# Side-chain changes in a minibinder against UPF0102 protein ENN18_05440

The target is the bacterial UPF0102 protein ENN18_05440, or possibly one domain of it: MDKILAGKKGEDLAIKFLKKAGYIILARNYRDSMGEVDIIAEEDGALVFIEVKSRGSLRYGDPKEAITAHKKRQLSRTALAFINKNGLFSQRARFDVVTIQFVGGQPQFELIKNAFDVSY

The starting binder has 71 residues: ELTVPDEDGNELTLRQILAQENPSPDLVGQFMQKAFAAVANGGEPLSPEDLAKLRQAAERYKREHPEEFAQ

Predicted complex (target, then binder):
């Protein structure tokens, strides 16, 4: 798959995968002064902030799947900014990761719920 | 007032969406995305009550149509 096309199609496919998993998409490519989030969604009454990671997705023990403390703080601050702007103060929030690996040109997805706790 | 098109192209308000017996996740999702985008541009956020109704509609659909979702 073309690398440029794979990047955009990977995110579109992740959204389709998330919808089939029962997520309602609220925003994609959200940005504010605190940072960026790939996808913001709703699932089972929770507000979910989602990072999409491509390539190198092993189910366990893969260092490429680690999210740095710096990134966790940036995502947490961006989530709080979104919550504040939209008045969502009483809603539970969590952070999920979707991994995408192309095997023979076919996307393989893994959904990791509650991938990390909020970090201030 | 925010509206989103249904499958026939009719523009539906929030109240018209919620008046449907079982609004589809696509219709609910479209409205929520538009509402959150409007807040990004200085609009007013959805009330907690309206947001709760949209969530309830989405959850009810999922309960009643489990075959449409991943196992």
């Amino acid at each position: 798959m073309d690398k440029i096309l794979a990047g955009k199609k990977g995110e579109d496919l992740a959204i389709k995968f998330l919808k089939k998993a029962g997520y309602i998409i609220l925003a994609r490519n959200y940005r504010d002064s605190m940072g960026e989030v790939d996808i913001i969604a709703e699932e089972d009454g929770a507000l979910v902030f989602i990072e999409v990671k491509s390539r190198g997705s092993l189910r366990y023990g893969d260092p490429k799947e680690a999210i740095t403390a710096h990134k966790k703080r940036q995502l947490s601050r961006t989530a709080l900014a979104f919550i504040n702007k939209n008045g969502l103060f009483s809603q539970r929030a969590r952070f999920d990761v979707v991994t995408i690996q192309f095997v023979g040109g076919q996307p393989q997805f893994e959904l990791i719920k509650n991938a990390f706790d909020v970090s201030y | 007032e925010l509206t989103v098109p249904d499958e026939d192209g009719n523009e539906l308000t929030l109240r018209q969406i919620l008046a449907q017996e079982n609004p589809s996740p696509d219709l609910v999702g479209q409205f929520m995305q538009k509402a959150f985008a409007a807040v990004a541009n200085g609009g007013e956020p959805l009330s907690p009550e309206d947001l709760a109704k949209l969530r309830q509609a989405a959850e009810r659909y999922k309960r009643e149509h489990p075959e449409e979702f991943a196992q």

The target site includes strand residues I24 to A27, Y30 and E42, the K19 to G22 stretch, and a patch formed by F82, K85, N86, L88 and Q91. The binder meets it mainly through its second and third helices and its tail.

All structures and binding changes here come from computational prediction, not measurement. Each candidate makes one change to the current lead, the best design so far, and is compared with it.

## Candidate 1

Problem: Is predicted binding diminished in the F36W variant?

Solution: Yes, greatly. F36, on the binder's second helix, packs against target L26, F82, N86 and L88. With tryptophan, the model cannot place the binder reliably. The larger ring probably overfills this mostly hydrophobic pocket.

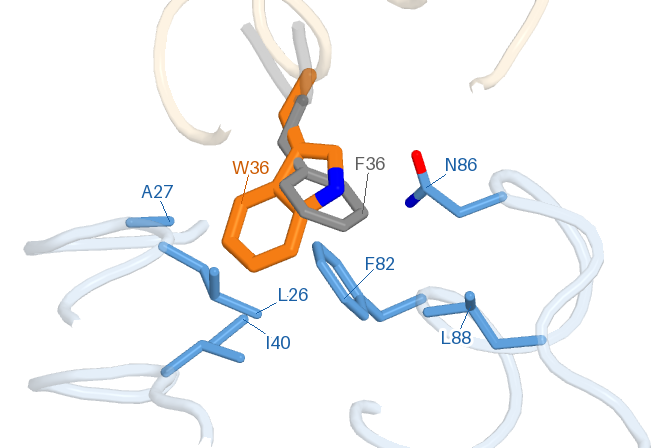
F36W overlaid on the lead's pose near target L26, F82, N86 and L88, with the old side chain gray, the new one orange and target residues blue. Each close-up shows one of several predicted models, with close polar atoms joined by dashes; the text follows the consensus of the predictions, so the two can differ.

## Candidate 2

Problem: Does R55G help or hurt predicted binding?

Solution: It hurts badly. R55, on the third helix, forms a salt bridge with target E42 and a hydrogen bond with target Q91. No dependable complex emerges with glycine, which removes the side chain and may also loosen the helix.

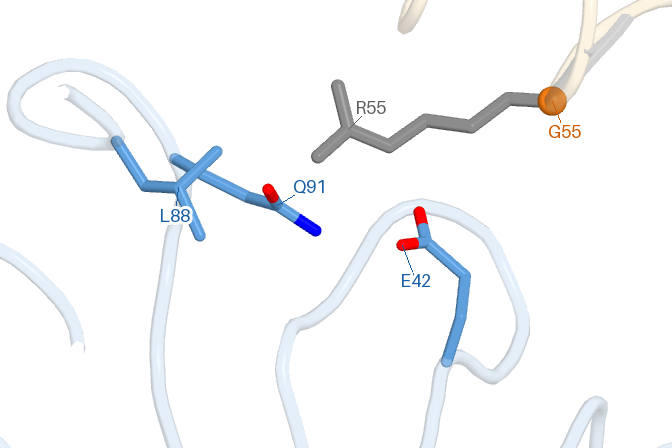
R55G overlaid on the lead's pose near target E42, L88 and Q91.

## Candidate 3

Problem: Does K62F damage the modelled interface?

Solution: Yes, binding likely suffers severely. K62, on the third helix, only grazes target G22, yet phenylalanine leaves the binding mode uncertain. So light a contact explains little, though a rigid ring may fit poorly beside this target loop.

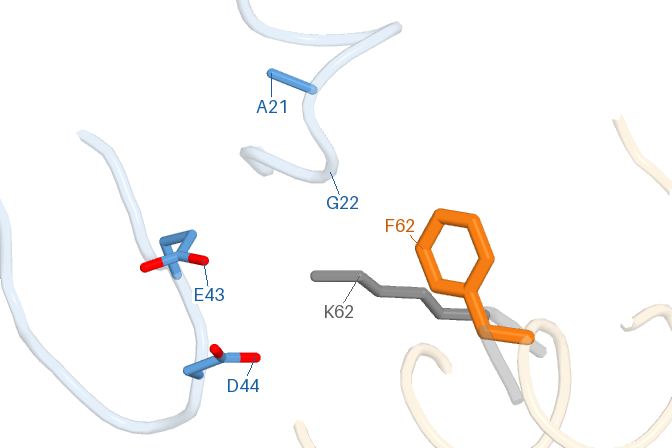
K62F overlaid on the lead's pose near target G22, E43 and D44.

## Candidate 4

Problem: What does E68K do to the predicted strength of the complex?

Solution: Nothing notable. E68, in the binder's tail, hydrogen-bonds through its backbone to target K20, whereas lysine merely brushes that residue. Neither this bond nor the negative charge seems essential. The change is not kept.

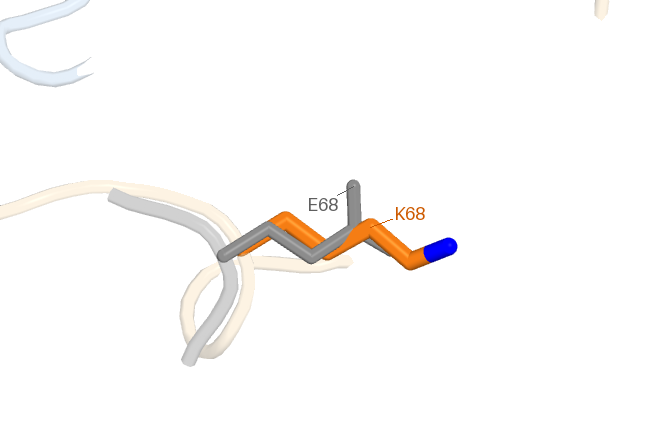
E68K, with no target residue close enough to draw.

## Candidate 5

Problem: Is F69E tolerated without loss of predicted affinity?

Solution: No, much is lost. The tail's F69 rests on target G22, and glutamate yields no trustworthy pose. Glycine leaves backbone exposed, which plausibly suits a flat ring better than a charge that prefers water.

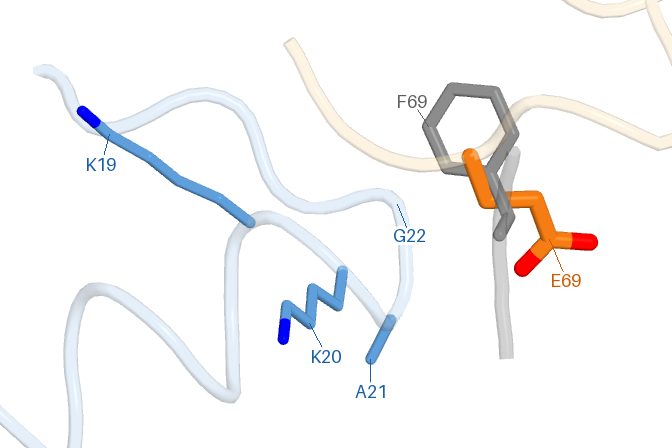
F69E beside target K19, K20, A21 and G22.

## Candidate 6

Problem: Does the E68I variant gain or lose predicted affinity?

Solution: It loses a great deal. The backbone hydrogen bond to target K20 fades to a faint touch, but that also happens with the harmless lysine, so the contacts do not explain the drop. Perhaps a branched, hydrophobic residue disturbs the tail's shape.

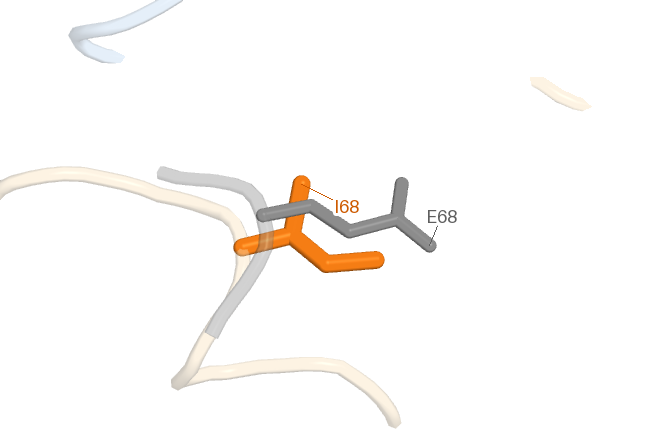
E68I, with no target residue within drawing range.

## Candidate 7

Problem: Is predicted binding diminished in the D26E variant?

Solution: No, it stays about level. D26, on the second helix, hardly reaches target K19. The longer glutamate makes a salt bridge with it, and binder A70 gains packing on target K20. An exposed charge pair may offer little over contact with water. The lead keeps D26.

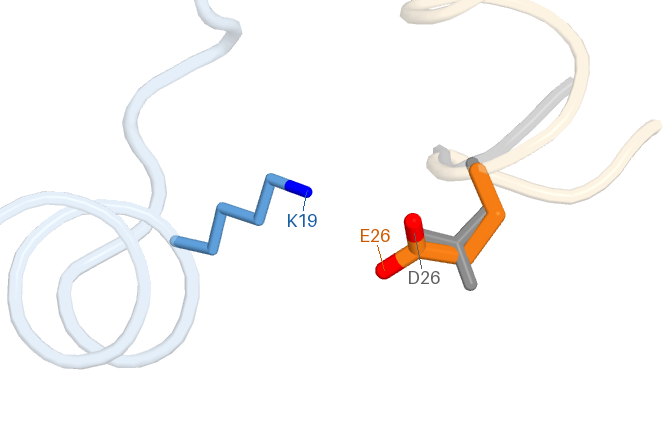
D26E beside target K19.

## Candidate 8

Problem: Does A40E help or hurt predicted binding?

Solution: It helps. A40, on the second helix, has no lasting contact with the target. Glutamate packs against target Y30 and forms a salt bridge with target K85, while binder K62 settles onto target G22. Reach and complementary charge probably both contribute. This candidate becomes the current lead.

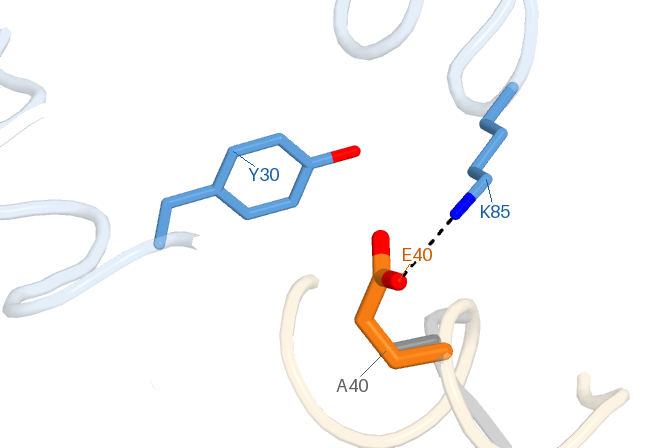
A40E beside target Y30 and K85.

## Candidate 9

Problem: Does F36R damage the modelled interface?

Solution: Yes, binding likely suffers heavily. The ring that packs on target L26, F82, N86 and L88 gives way to a charged chain, and no reliable pose remains. Together with tryptophan, this suggests a pocket selective for both size and hydrophobicity.

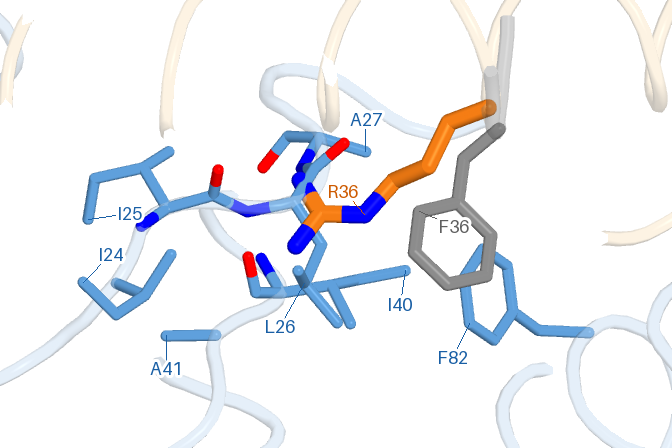
F36R overlaid on the lead's pose near target L26, A27, I40 and F82.

## Candidate 10

Problem: What does F69M do to the predicted strength of the complex?

Solution: It weakens it sharply. Where phenylalanine packs on target G22, methionine only skims target K19, K20 and G22. Binder A70 loses its backbone hydrogen bond with target K20, and binder A58 leaves target I24. Hydrophobicity alone seems insufficient, and the ring may steady the whole tail.

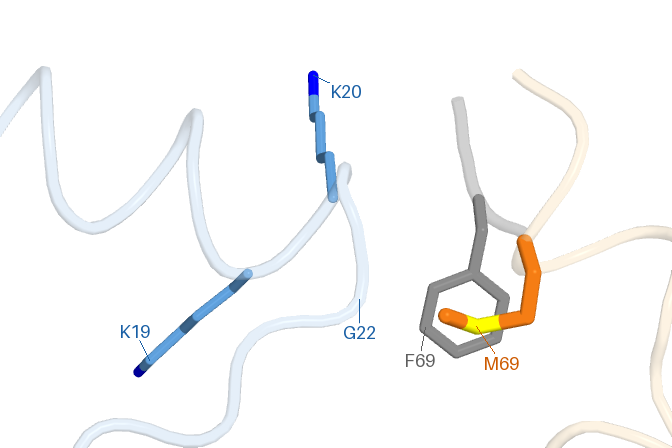
F69M beside target K19, K20 and G22.

## Candidate 11

Problem: Is Q33V tolerated without loss of predicted affinity?

Solution: No, the loss is large. Q33, on the second helix, hydrogen-bonds to the backbone of target I25 and packs on target I25 and L26. With valine the pose is unresolved, plausibly because this short, nonpolar side chain cannot bond to the strand.

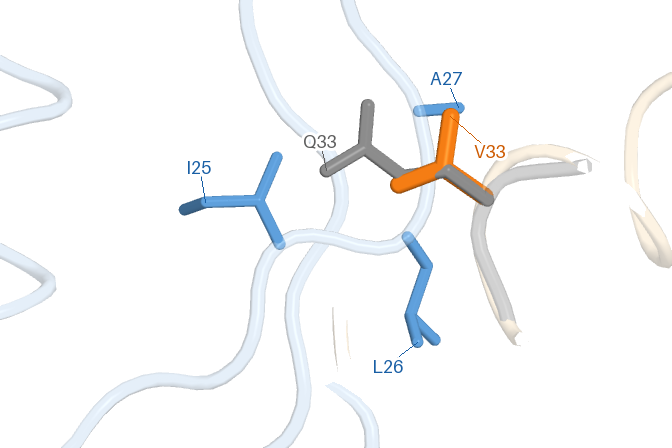
Q33V overlaid on the lead's pose near target I25, L26 and A27.

## Candidate 12

Problem: Does the Q33W variant gain or lose predicted affinity?

Solution: It loses heavily. Tryptophan packs against target L26, A27, Y30 and F82, but gives up the hydrogen bond to target I25. Binder E40 also slips off target Y30. The broader packing apparently cannot replace a well-placed polar contact.

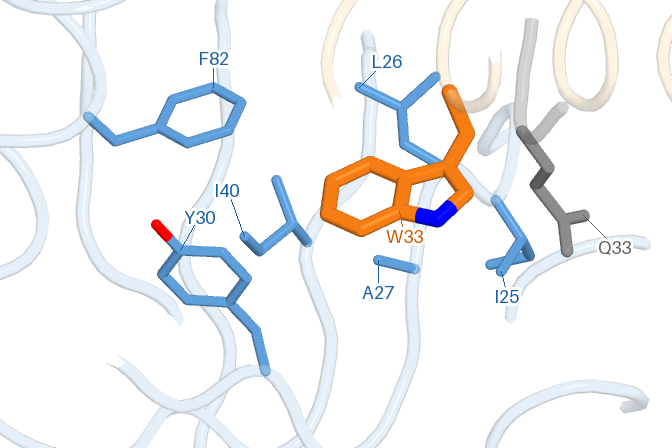
Q33W among target I25, L26, A27, Y30 and F82.

## Candidate 13

Problem: Is predicted binding diminished in the K62G variant?

Solution: Yes, drastically. In the current lead, K62 packs on target G22, and with glycine the model finds no convincing arrangement. Lost packing and a less stable third helix are both possible causes.

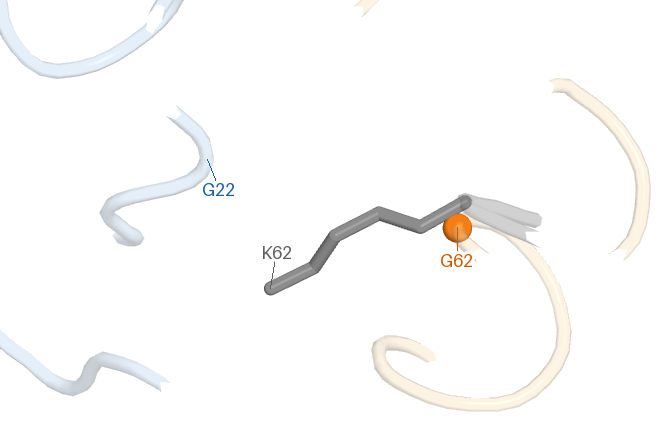
K62G beside target G22.

## Candidate 14

Problem: Does V39L help or hurt predicted binding?

Solution: It hurts greatly. V39, on the second helix, packs against target K85 and N86. Leucine is also hydrophobic but extends farther, and the complex can no longer be modelled with confidence. Space here is probably tight.

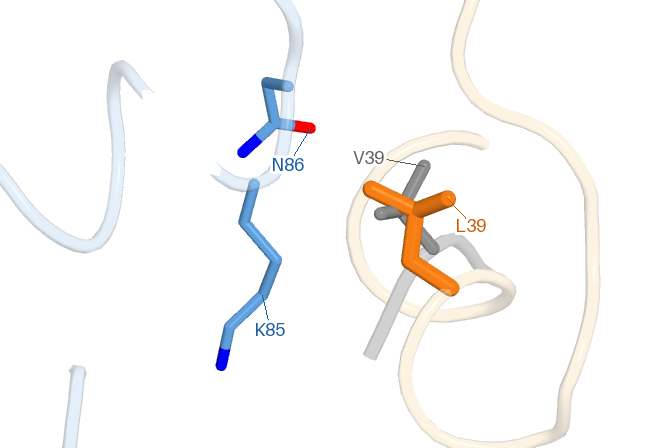
V39L beside target K85 and N86.

## Candidate 15

Problem: Does K62Q damage the modelled interface?

Solution: Yes, binding likely suffers, though not drastically. Glutamine keeps the packing on target G22 and adds a hydrogen bond to its backbone. However, binder Q33 loses its bond to target I25, and binder R55 stops packing on target Q91. The local gain seems to cost a better fit elsewhere.

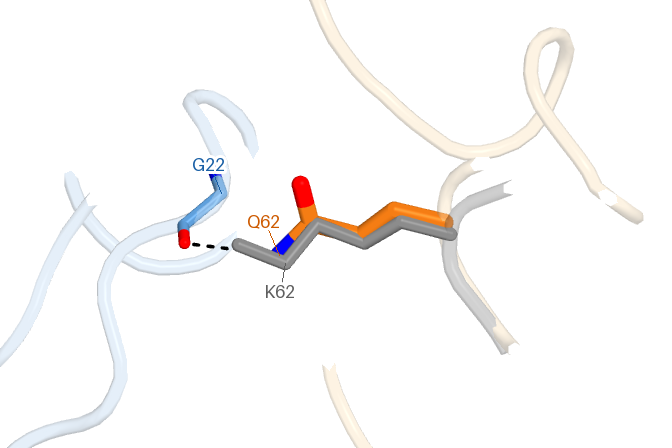
K62Q beside target G22.

## Candidate 16

Problem: What does Q33L do to the predicted strength of the complex?

Solution: It weakens it severely. Leucine still packs on target L26 but loses target I25. Binder R55 also parts from target Q91, and binder K62 from target G22. Leucine is close to glutamine in size, so the missing amide is the likely cause.

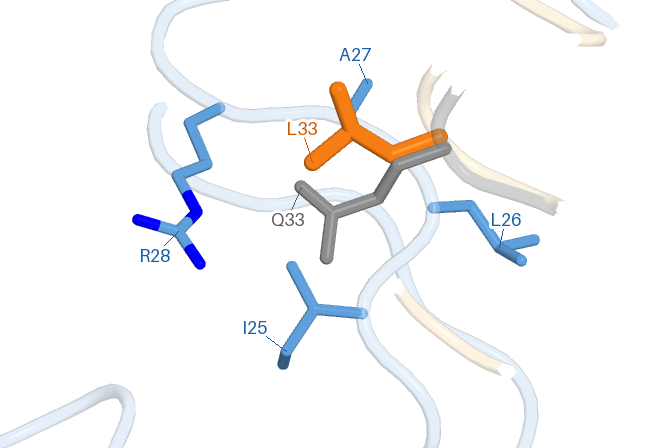
Q33L beside target I25, L26, A27 and R28.

## Candidate 17

Problem: Is V39E tolerated without loss of predicted affinity?

Solution: No, it falls steeply. Valine packs on target K85 and N86, while glutamate produces no credible pose despite the nearby positive charge. Like leucine, it may be too long for the space.

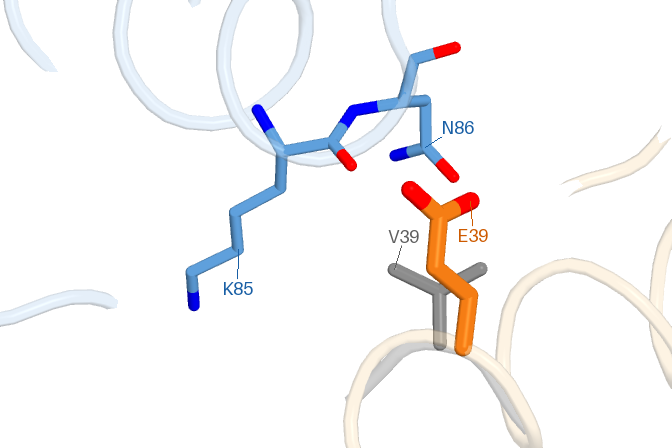
V39E overlaid on the lead's pose near target K85 and N86.

## Candidate 18

Problem: Does the L51Y variant gain or lose predicted affinity?

Solution: It gains. L51, on the third helix, scarcely meets target L88. Tyrosine packs against target L88 and Q91 and hydrogen-bonds to target E42. Binder R55 gives up its salt bridge with target E42 and its contacts with target Q91, so the ring and hydroxyl appear to more than compensate. This candidate becomes the current lead.

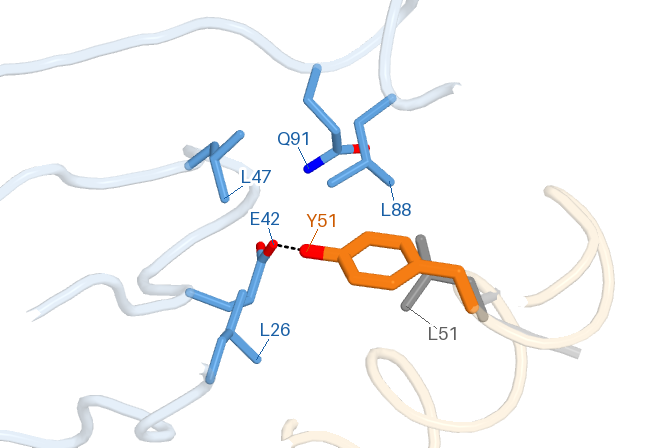
L51Y among target L26, E42, L47, L88 and Q91.

## The final design

The best design carries A40E+L51Y: ELTVPDEDGNELTLRQILAQENPSPDLVGQFMQKAFAAVENGGEPLSPEDYAKLRQAAERYKREHPEEFAQ

Its predicted binding is far better than that of the starting binder, and its interface is modelled with confidence.

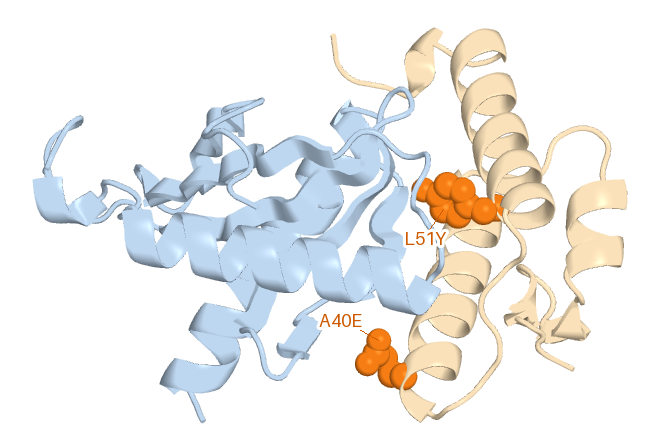
The final complex, with the target pale blue, the binder pale orange and the changed side chains as orange spheres.

## What this target wants

On the binder's second helix, the predictions favor phenylalanine at 36 for the pocket around target L26 and F82, glutamine at 33 for the backbone of target I25, and compact valine at 39. Glutamate at 40 adds to the interface by reaching target Y30 and K85.

On the third helix, they favor tyrosine at 51, which combines packing with a hydrogen bond to target E42. Arginine at 55 still packs on that residue, and lysine is the best of the side chains tried at 62. The tail needs the ring of F69 against target G22, while position 68 accepts either glutamate or lysine.

The predictions disfavor larger side chains at 36 and 39, hydrophobic replacements at 33, glycine at 55 or 62, phenylalanine at 62, isoleucine at 68 and loss of the ring at 69. Both gains come from positions that previously made little or no contact, although a new bond alone, as with D26E or K62Q, does not ensure better predicted binding.